Side-chain preferences of a nanobody at an acylphosphatase surface

This site on Methylobacterium acylphosphatase asks a binder to cover exposed aromatic rings while accommodating the charged arginines and glutamates around them. Burying a ring is generally favorable, but burying a charge without a partner is costly. All contacts and judgments of binding here come from predicted structures, not from experiment.

Target sequence: MFGRKSSQNHLLVESSRVSGHEIAPVRARGPERSVSLDTIRTVDVVIRGRVQGVGYRYWTSREAERRGLNGHVRNRADGGVEARFSGASEAVAAMLDACRLGPAGAAVSSVEAIDAADPPDAGFRILRD

Starting nanobody: QVQLQESGGGLVQAGGSLRLSCATSTHTSRSFDMAWFRQAPGKEREFVAVLIWRNGQTDYANSVKNRFTISRDNAKNTVYLQMNSLKPEDTAVYYCAAIDKSSPFGFGPSSINWGQGTQVTVSS

The two are predicted to dock like this:
Amino acid sequence: MFGRKSSQNHLLVESSRVSGHEIAPVRARGPERSVSLDTIRTVDVVIRGRVQGVGYRYWTSREAERRGLNGHVRNRADGGVEARFSGASEAVAAMLDACRLGPAGAAVSSVEAIDAADPPDAGFRILRD
Amino acid sequence: QVQLQESGGGLVQAGGSLRLSCATSTHTSRSFDMAWFRQAPGKEREFVAVLIWRNGQTDYANSVKNRFTISRDNAKNTVYLQMNSLKPEDTAVYYCAAIDKSSPFGFGPSSINWGQGTQVTVSS
């Protein structure tokens, strides 16, 4: 059973969007947005950088739960973090943007995501190595 | 809100063990994930361990994995950090933290309640 790691007493970043790095989707129609009938998106994600031992997994679980996402997060043997996020398409996109910052102790160098076919069980979990 | 008081710190030889305690108010087990952080001289405060209230999951910094164990005793409203195989690099002030999982701001500074810290010194 695993939690996340952080090296700072300011491990938490209060933001629902990535400052300076957010790219707004150009497909939106006007100011009245609607949820697509295919609202569930599932992605597999690999996060690289100084992301282990800094509370990243715990931070990820808290952010994913706050955004209503199912899935998991775990450490990789190569020093990265892998995750699966599943939920509303906009929540998944926002989560990926947040992962580029991570908790205060992290230094994220890349976030790579690919669409996945199978949604996970309900809930968000931190998985053992 | 929550009041946190750490105890159990002290001087110990390398290879030894200590158990830190964090006494909490009666409400911590219901709303808070509990964590330990530490701060060595000249360094920033770093994550050590977390215990997630809802499902009992734990996570650890890589530097302490398999040597430290976080646990709780809900009847005593107390969280523990069992520290085994201590090394001089574990020397730090250890802080208990209560992380409010219900905060609408995610992990902002207002979601963390800090104790005052307890000194751990590991001599070589």

Numbering is sequential along each chain, and residues belong to the binder unless marked as the target's. The starting nanobody is the first working design, the best so far, from which each variant is made.

Variant 1 has glycine in place of Arg30, aspartate in place of Gln57 and proline in place of Gly106. Arg30 has no steady partner, Gln57 hydrogen-bonds to the backbone of target Ile126, and Gly106 grazes target Arg62, Glu63 and Arg66. Predicted affinity is far higher, and all three edits are carried forward. In a shifted pose, Asp57 keeps the hydrogen bond and adds a salt bridge to target Arg125, while Pro106 rests against target Tyr58, Trp59 and Arg62. Asp59 gains hydrogen bonds to the target backbone at Arg57 and Tyr58, and Gly30 stays free. Charge pairing and a stiffer, better-packed CDR3 loop probably help, though neither is isolated.

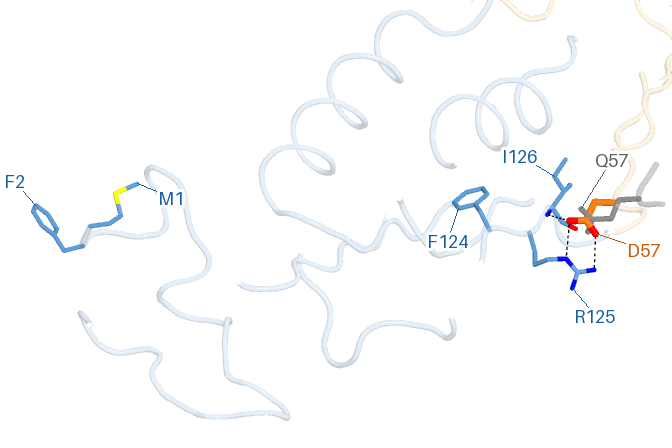
Aspartate (orange) in place of Gln57 (gray), with target residues in blue, including Arg125 and Ile126. Each close-up shows one of several predicted models, with close polar atoms joined by dashes; only those that persist from model to model count as bonds in the text.

Variant 2 has asparagine in place of Asp33, threonine in place of Asp59, tyrosine in place of Ile99 and arginine in place of Lys101. Asp33 and Ile99 contact target Tyr58, Asp59 pairs with target Arg57, and Lys101 meets target Arg62. The result is predicted to be a far looser binder. No reliable placement emerges, perhaps because charge pairing is lost and the target tyrosine is crowded.

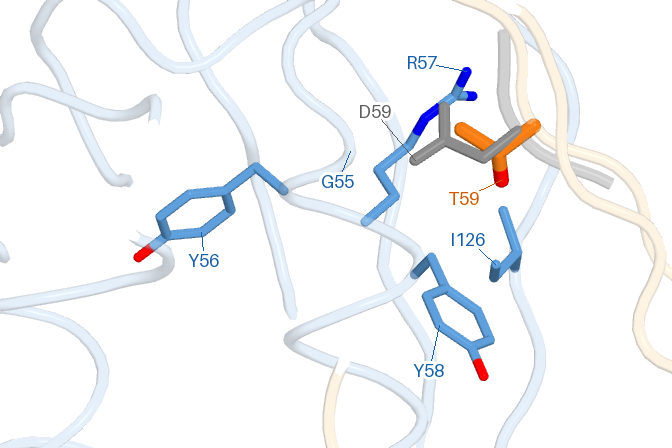
Threonine in place of Asp59, overlaid on the earlier pose near target Arg57 and Tyr58.

Variant 3 has glutamate in place of Asp33, leucine in place of both Arg54 and Asn55, and isoleucine in place of Ser103. On the target, Asp33 hydrogen-bonds to Tyr58, Arg54 pairs with Glu65, Asn55 brushes Phe124 and Arg125, and the Ser103 backbone bonds to Arg62. In summary, the prediction is a large setback. The complex is too uncertain to interpret, although a longer acid could misplace the bond to target Tyr58.

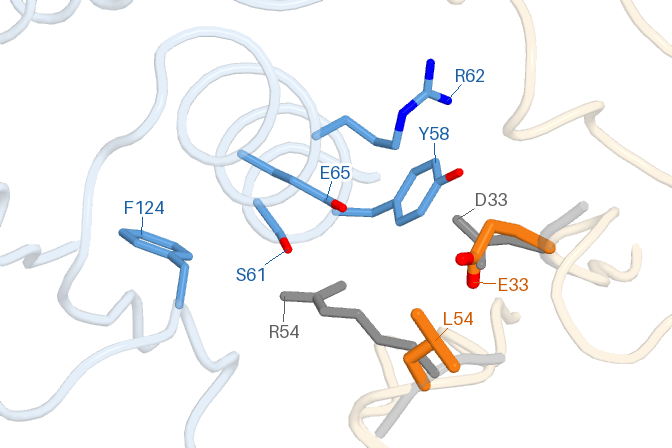
Glutamate in place of Asp33 and leucine in place of Arg54, overlaid on the earlier pose near target Tyr58 and Glu65.

Variant 4 has isoleucine in place of Thr28, valine in place of Ile52 and glycine in place of Pro109. Only Ile52 steadily touches the target, at Tyr58 and Ile126. The variant roughly matches the working design in prediction and is not kept. Val52 retains only target Tyr58 and the other two remain free, suggesting that isoleucine's extra reach is dispensable.

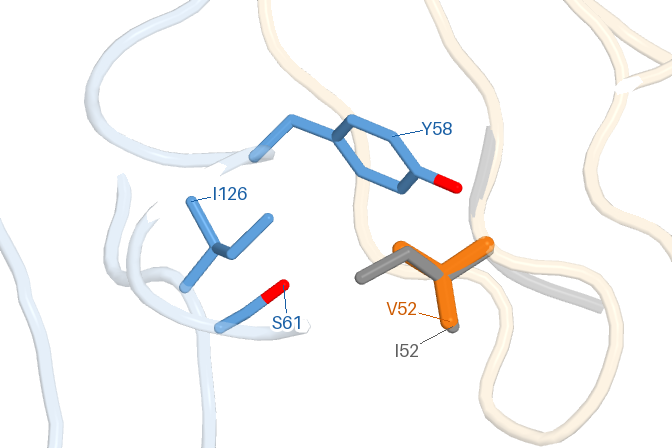
Valine in place of Ile52, near target Tyr58 and Ile126.

Variant 5 has leucine in place of Ile52, asparagine in place of Asp59, threonine in place of Ser103 and tyrosine in place of Phe107. Ile52 and Phe107 flank target Tyr58, while Asp59 and Ser103 engage target Arg57 and Arg62, respectively. If the binder takes on these edits, its engagement is expected to be greatly impaired. It finds no dependable position, possibly because asparagine cannot form a salt bridge or the added hydroxyl on the ring fits poorly.

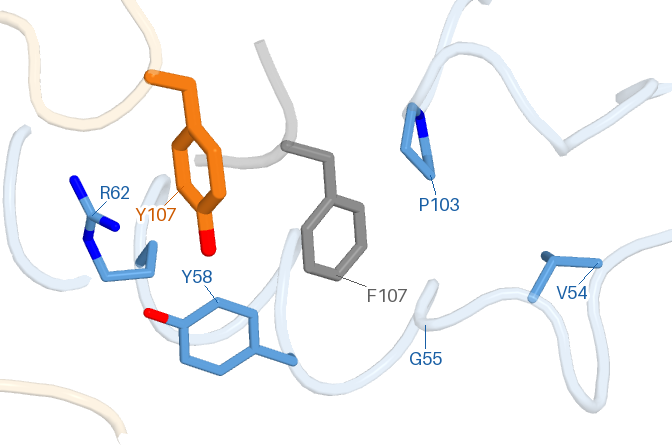
Tyrosine in place of Phe107, overlaid on the earlier pose near target Gly55 and Tyr58.

Variant 6 has tryptophan in place of both Asp59 and Ser103, and serine in place of Asp100. Asp59 bonds to target Arg57 and Tyr58, and Ser103 to target Arg62, which Asp100 only skims. Computed affinity is far lower than the working design's. The binding geometry is unresolved, but a bulky indole seems ill suited to replace the polar bonds of Asp59.

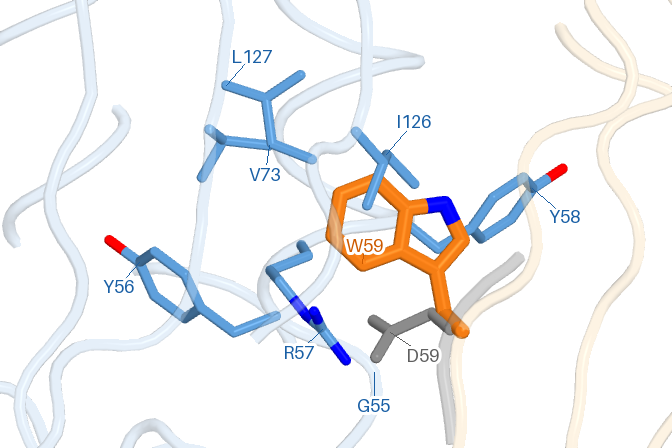
Tryptophan in place of Asp59, overlaid on the earlier pose near target Arg57 and Tyr58.

Variant 7 has glycine in place of Arg54, leucine in place of Asn55, valine in place of Ile99 and tyrosine in place of Phe107. Arg54 pairs with target Glu65, Asn55 is peripheral, and Ile99 and Phe107 lie against target Tyr58. This binder is modelled as far looser. Its contacts cannot be assigned, though disturbed packing around the target tyrosine is plausible.

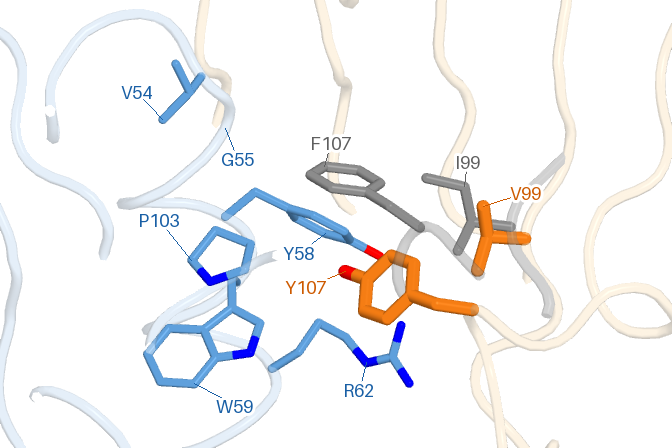
Tyrosine in place of Phe107 and valine in place of Ile99, overlaid on the earlier pose near target Tyr58.

Variant 8 has methionine in place of Val50, lysine in place of Asn55, tryptophan in place of Pro106 and leucine in place of Phe107. All but Asn55 touch target Tyr58. Overall, this is a large predicted setback. No trustworthy complex results, perhaps because so much of the ring's enclosure changes shape.

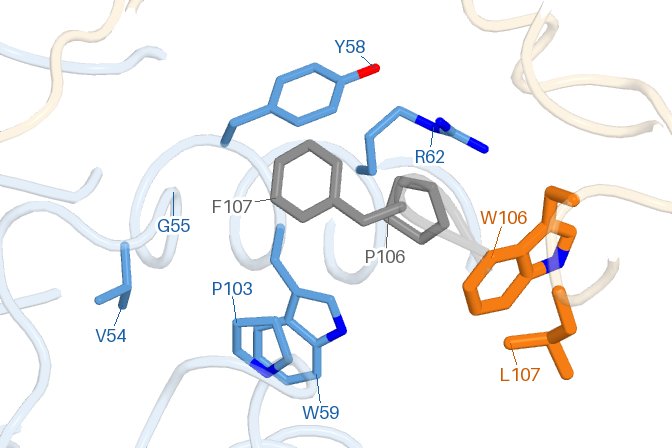
Tryptophan in place of Pro106 and leucine in place of Phe107, overlaid on the earlier pose near target Tyr58 and Trp59.

Variant 9 has valine in place of Ile52, serine in place of Arg54, arginine in place of Lys101 and glycine in place of Ser110. Ile52 touches target Tyr58 and Ile126, Arg54 pairs with target Glu65, Lys101 meets target Arg62, and Ser110 is free. The variant is predicted to outperform the working design, and all four edits are carried forward. Arg101 takes over the salt bridge to target Glu65, despite lying near the like charge of target Arg62. Val52 keeps target Tyr58, while Ser54 and Gly110 make no lasting contact. The relocated bridge may be better placed, but the credit belongs to the set.

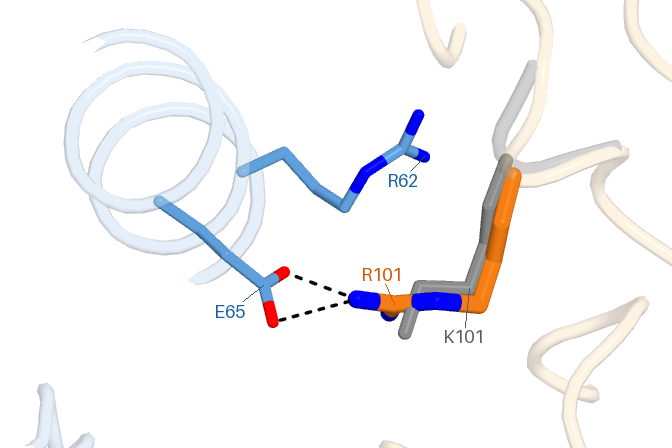
Arginine in place of Lys101, near target Arg62 and Glu65.

Variant 10 has asparagine in place of both Asp33 and Asp100, and serine in place of Asp57. Asp33 bonds to target Tyr58, Asp57 pairs with target Arg125, and Asp100 grazes target Arg62. With these edits, engagement is expected to be severely impaired. The placement is uncertain, but removing three acids probably suits this arginine-rich surface poorly.

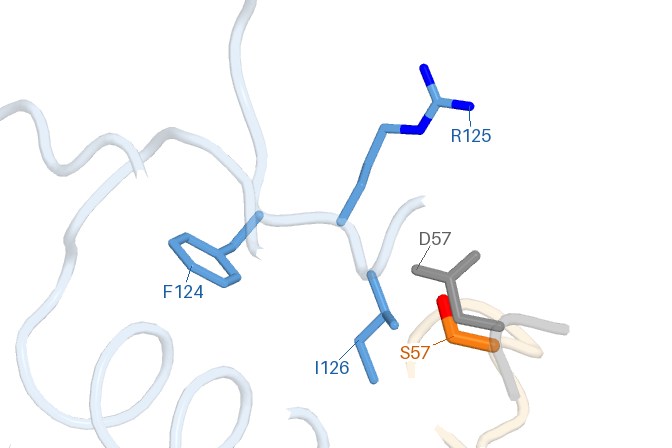
Serine in place of Asp57, near target Arg125 and Ile126.

Variant 11 has leucine in place of both Val50 and Phe107, and glutamate in place of Asp100. Val50 touches target Tyr58, Phe107 spans target Gly55, Tyr58 and Pro103, and Asp100 skims target Arg62. Predicted affinity is far lower. Both leucines still reach target Tyr58, but the pose shifts, Leu107 misses target Pro103, and Asp59 loses its bonds to the target backbone. Shape appears to matter here as well as hydrophobicity.

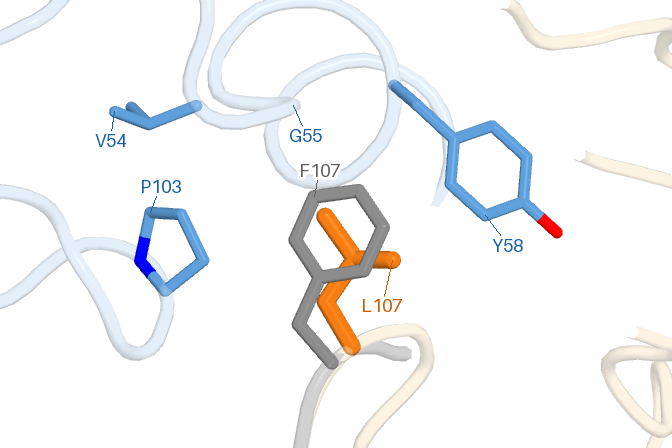
Leucine in place of Phe107 near target Tyr58 and Pro103, with the old binder overlaid on the new pose.

Variant 12 has glutamate in place of Asp57, valine in place of Asp59 and tyrosine in place of Asp100. The first two aspartates pair with target Arg125 and Arg57, and the third brushes target Arg62. A far looser binder is predicted. Glu57 preserves the existing contacts and the Tyr100 backbone bonds to target Arg62, but Val59 merely touches target Ile126. Losing the salt bridge and hydrogen bonds of Asp59 is the likeliest cause.

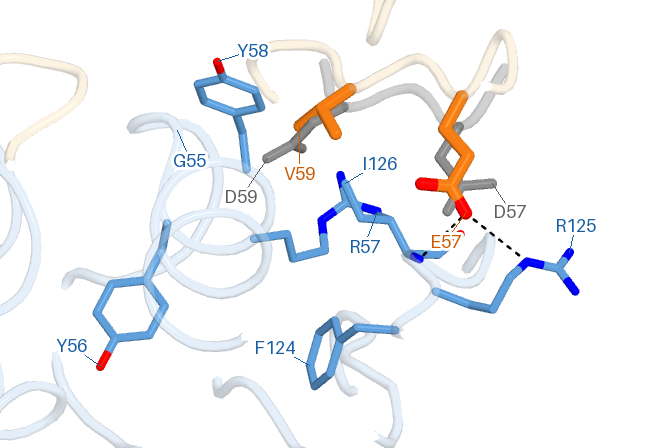
Glutamate in place of Asp57 and valine in place of Asp59, near target Arg57 and Arg125.

Variant 13 has glutamine in place of Asp57, leucine in place of Pro106 and lysine in place of Phe107. Asp57 pairs with target Arg125, while Pro106 and Phe107 cover target Tyr58. The prediction amounts to a large setback. The pose shifts, the position 57 salt bridge disappears, and Asp59 releases the target backbone. Leu106 keeps only target Trp59 and Lys107 turns to target Asn9 and His10, so uncovering the tyrosine probably contributes.

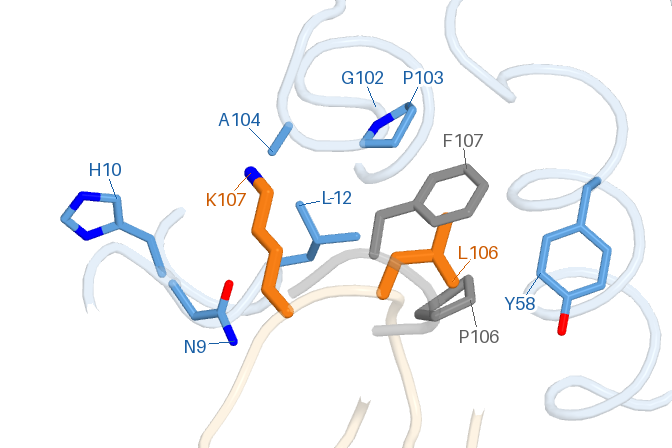
Lysine in place of Phe107 and leucine in place of Pro106 near target Asn9, His10 and Tyr58, with the old binder overlaid.

Variant 14 has glutamine in place of Asp59, lysine in place of Arg101 and glutamate in place of Ser103. Asp59 and Arg101 form salt bridges to target Arg57 and Glu65, and the Ser103 backbone bonds to target Arg62. The variant is predicted to underperform the working design by far. In a shifted pose, Gln59 still bonds to the backbone of target Tyr58, and the Glu103 backbone reaches target Arg66. Both salt bridges are gone, which likely explains the decline.

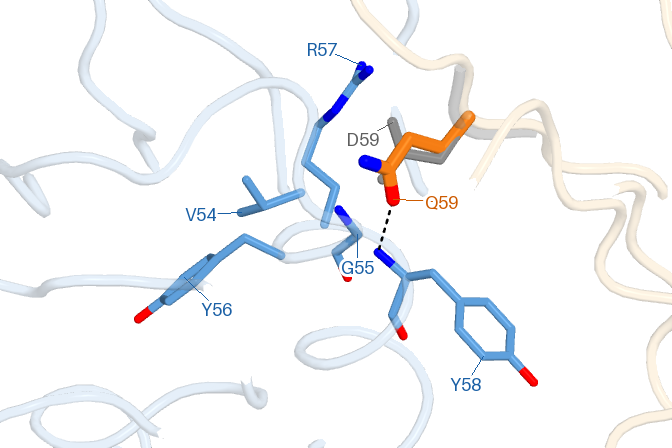
Glutamine in place of Asp59 near target Arg57 and Tyr58, with the old binder overlaid.

Variant 15 has threonine in place of Asn55, asparagine in place of Asp57 and histidine in place of Pro106. Asn55 grazes target Arg125, Asp57 pairs with it, and Pro106 rests on target Tyr58, Trp59 and Arg62. If these edits are adopted, engagement is expected to be greatly impaired. None of the new residues holds a steady contact, and Asp59 loses the target backbone, suggesting that both CDR2 and CDR3 loosen.

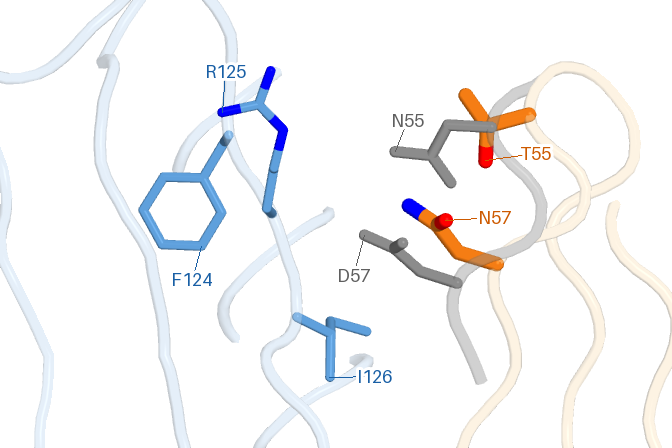
Asparagine in place of Asp57 and threonine in place of Asn55, near target Arg125 and Ile126.

Variant 16 has histidine in place of Val50, threonine in place of Val52, glycine in place of Ile99 and proline in place of Phe107. All four original residues contact target Tyr58. Modelled affinity is far lower. No arrangement is convincing, plausibly because the ring's nonpolar enclosure is dismantled.

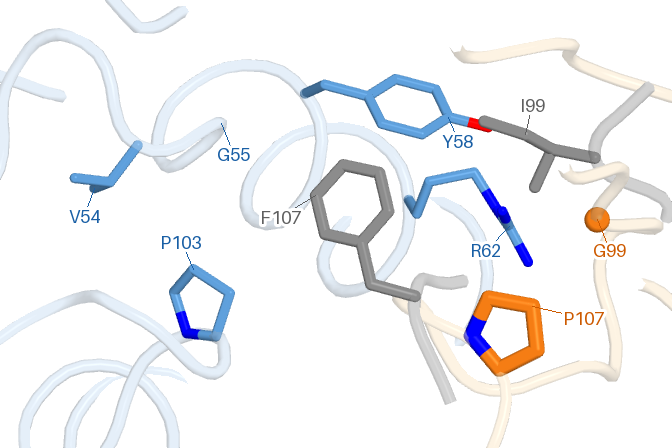
Proline in place of Phe107 and glycine in place of Ile99, near target Tyr58 and Pro103.

Variant 17 has glutamine in place of Asp57, serine in place of Asp100 and glycine in place of Pro106. Asp57 pairs with target Arg125, Asp100 skims target Arg62, and Pro106 covers target Tyr58 and Trp59. The resulting binder is predicted to be far looser. The position 57 salt bridge, the proline's packing and the Asp59 bonds to the target backbone all vanish. New contacts, including a bridge from Asp33 to target Arg62, apparently cannot compensate.

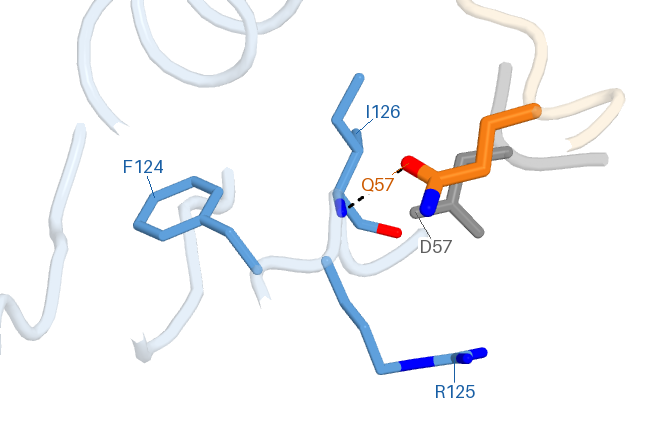
Glutamine in place of Asp57, near target Arg125 and Ile126.

The best design overall is variant 9, which includes the edits of variant 1 and is predicted to bind far better than the start, with a confidently modelled interface.

Final sequence: QVQLQESGGGLVQAGGSLRLSCATSTHTSGSFDMAWFRQAPGKEREFVAVLVWSNGDTDYANSVKNRFTISRDNAKNTVYLQMNSLKPEDTAVYYCAAIDRSSPFPFGPGSINWGQGTQVTVSS

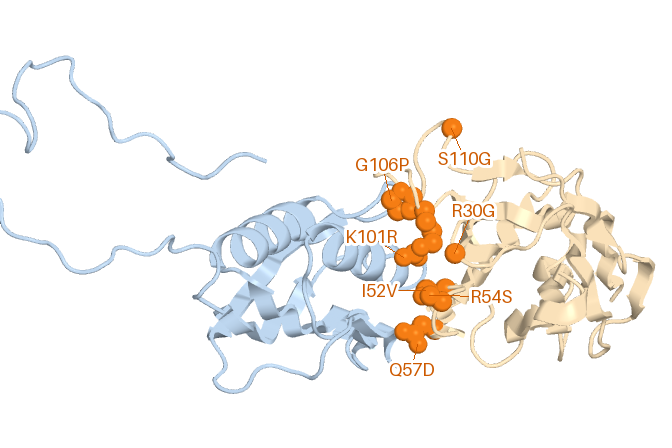
The final complex, with the target pale blue, the binder pale orange and side chains that differ from the start as orange spheres.

The predictions favor a close-fitting enclosure for target Tyr58: compact nonpolar side chains at binder positions 50, 52 and 99, proline at 106, phenylalanine at 107, and a hydrogen bond from Asp33. Around it they favor complementary charges, with Asp59 engaging target Arg57 and the adjacent backbone, an acid at 57 facing target Arg125, and Arg101 reaching target Glu65. From the framework, Phe47 covers target Val54 and Gly55, and Lys65 pairs with target Asp129. They disfavor neutralizing the interface acids and adding bulk, charge or cavities to the enclosure. Because the edits always come in groups, each preference at a single position remains an inference.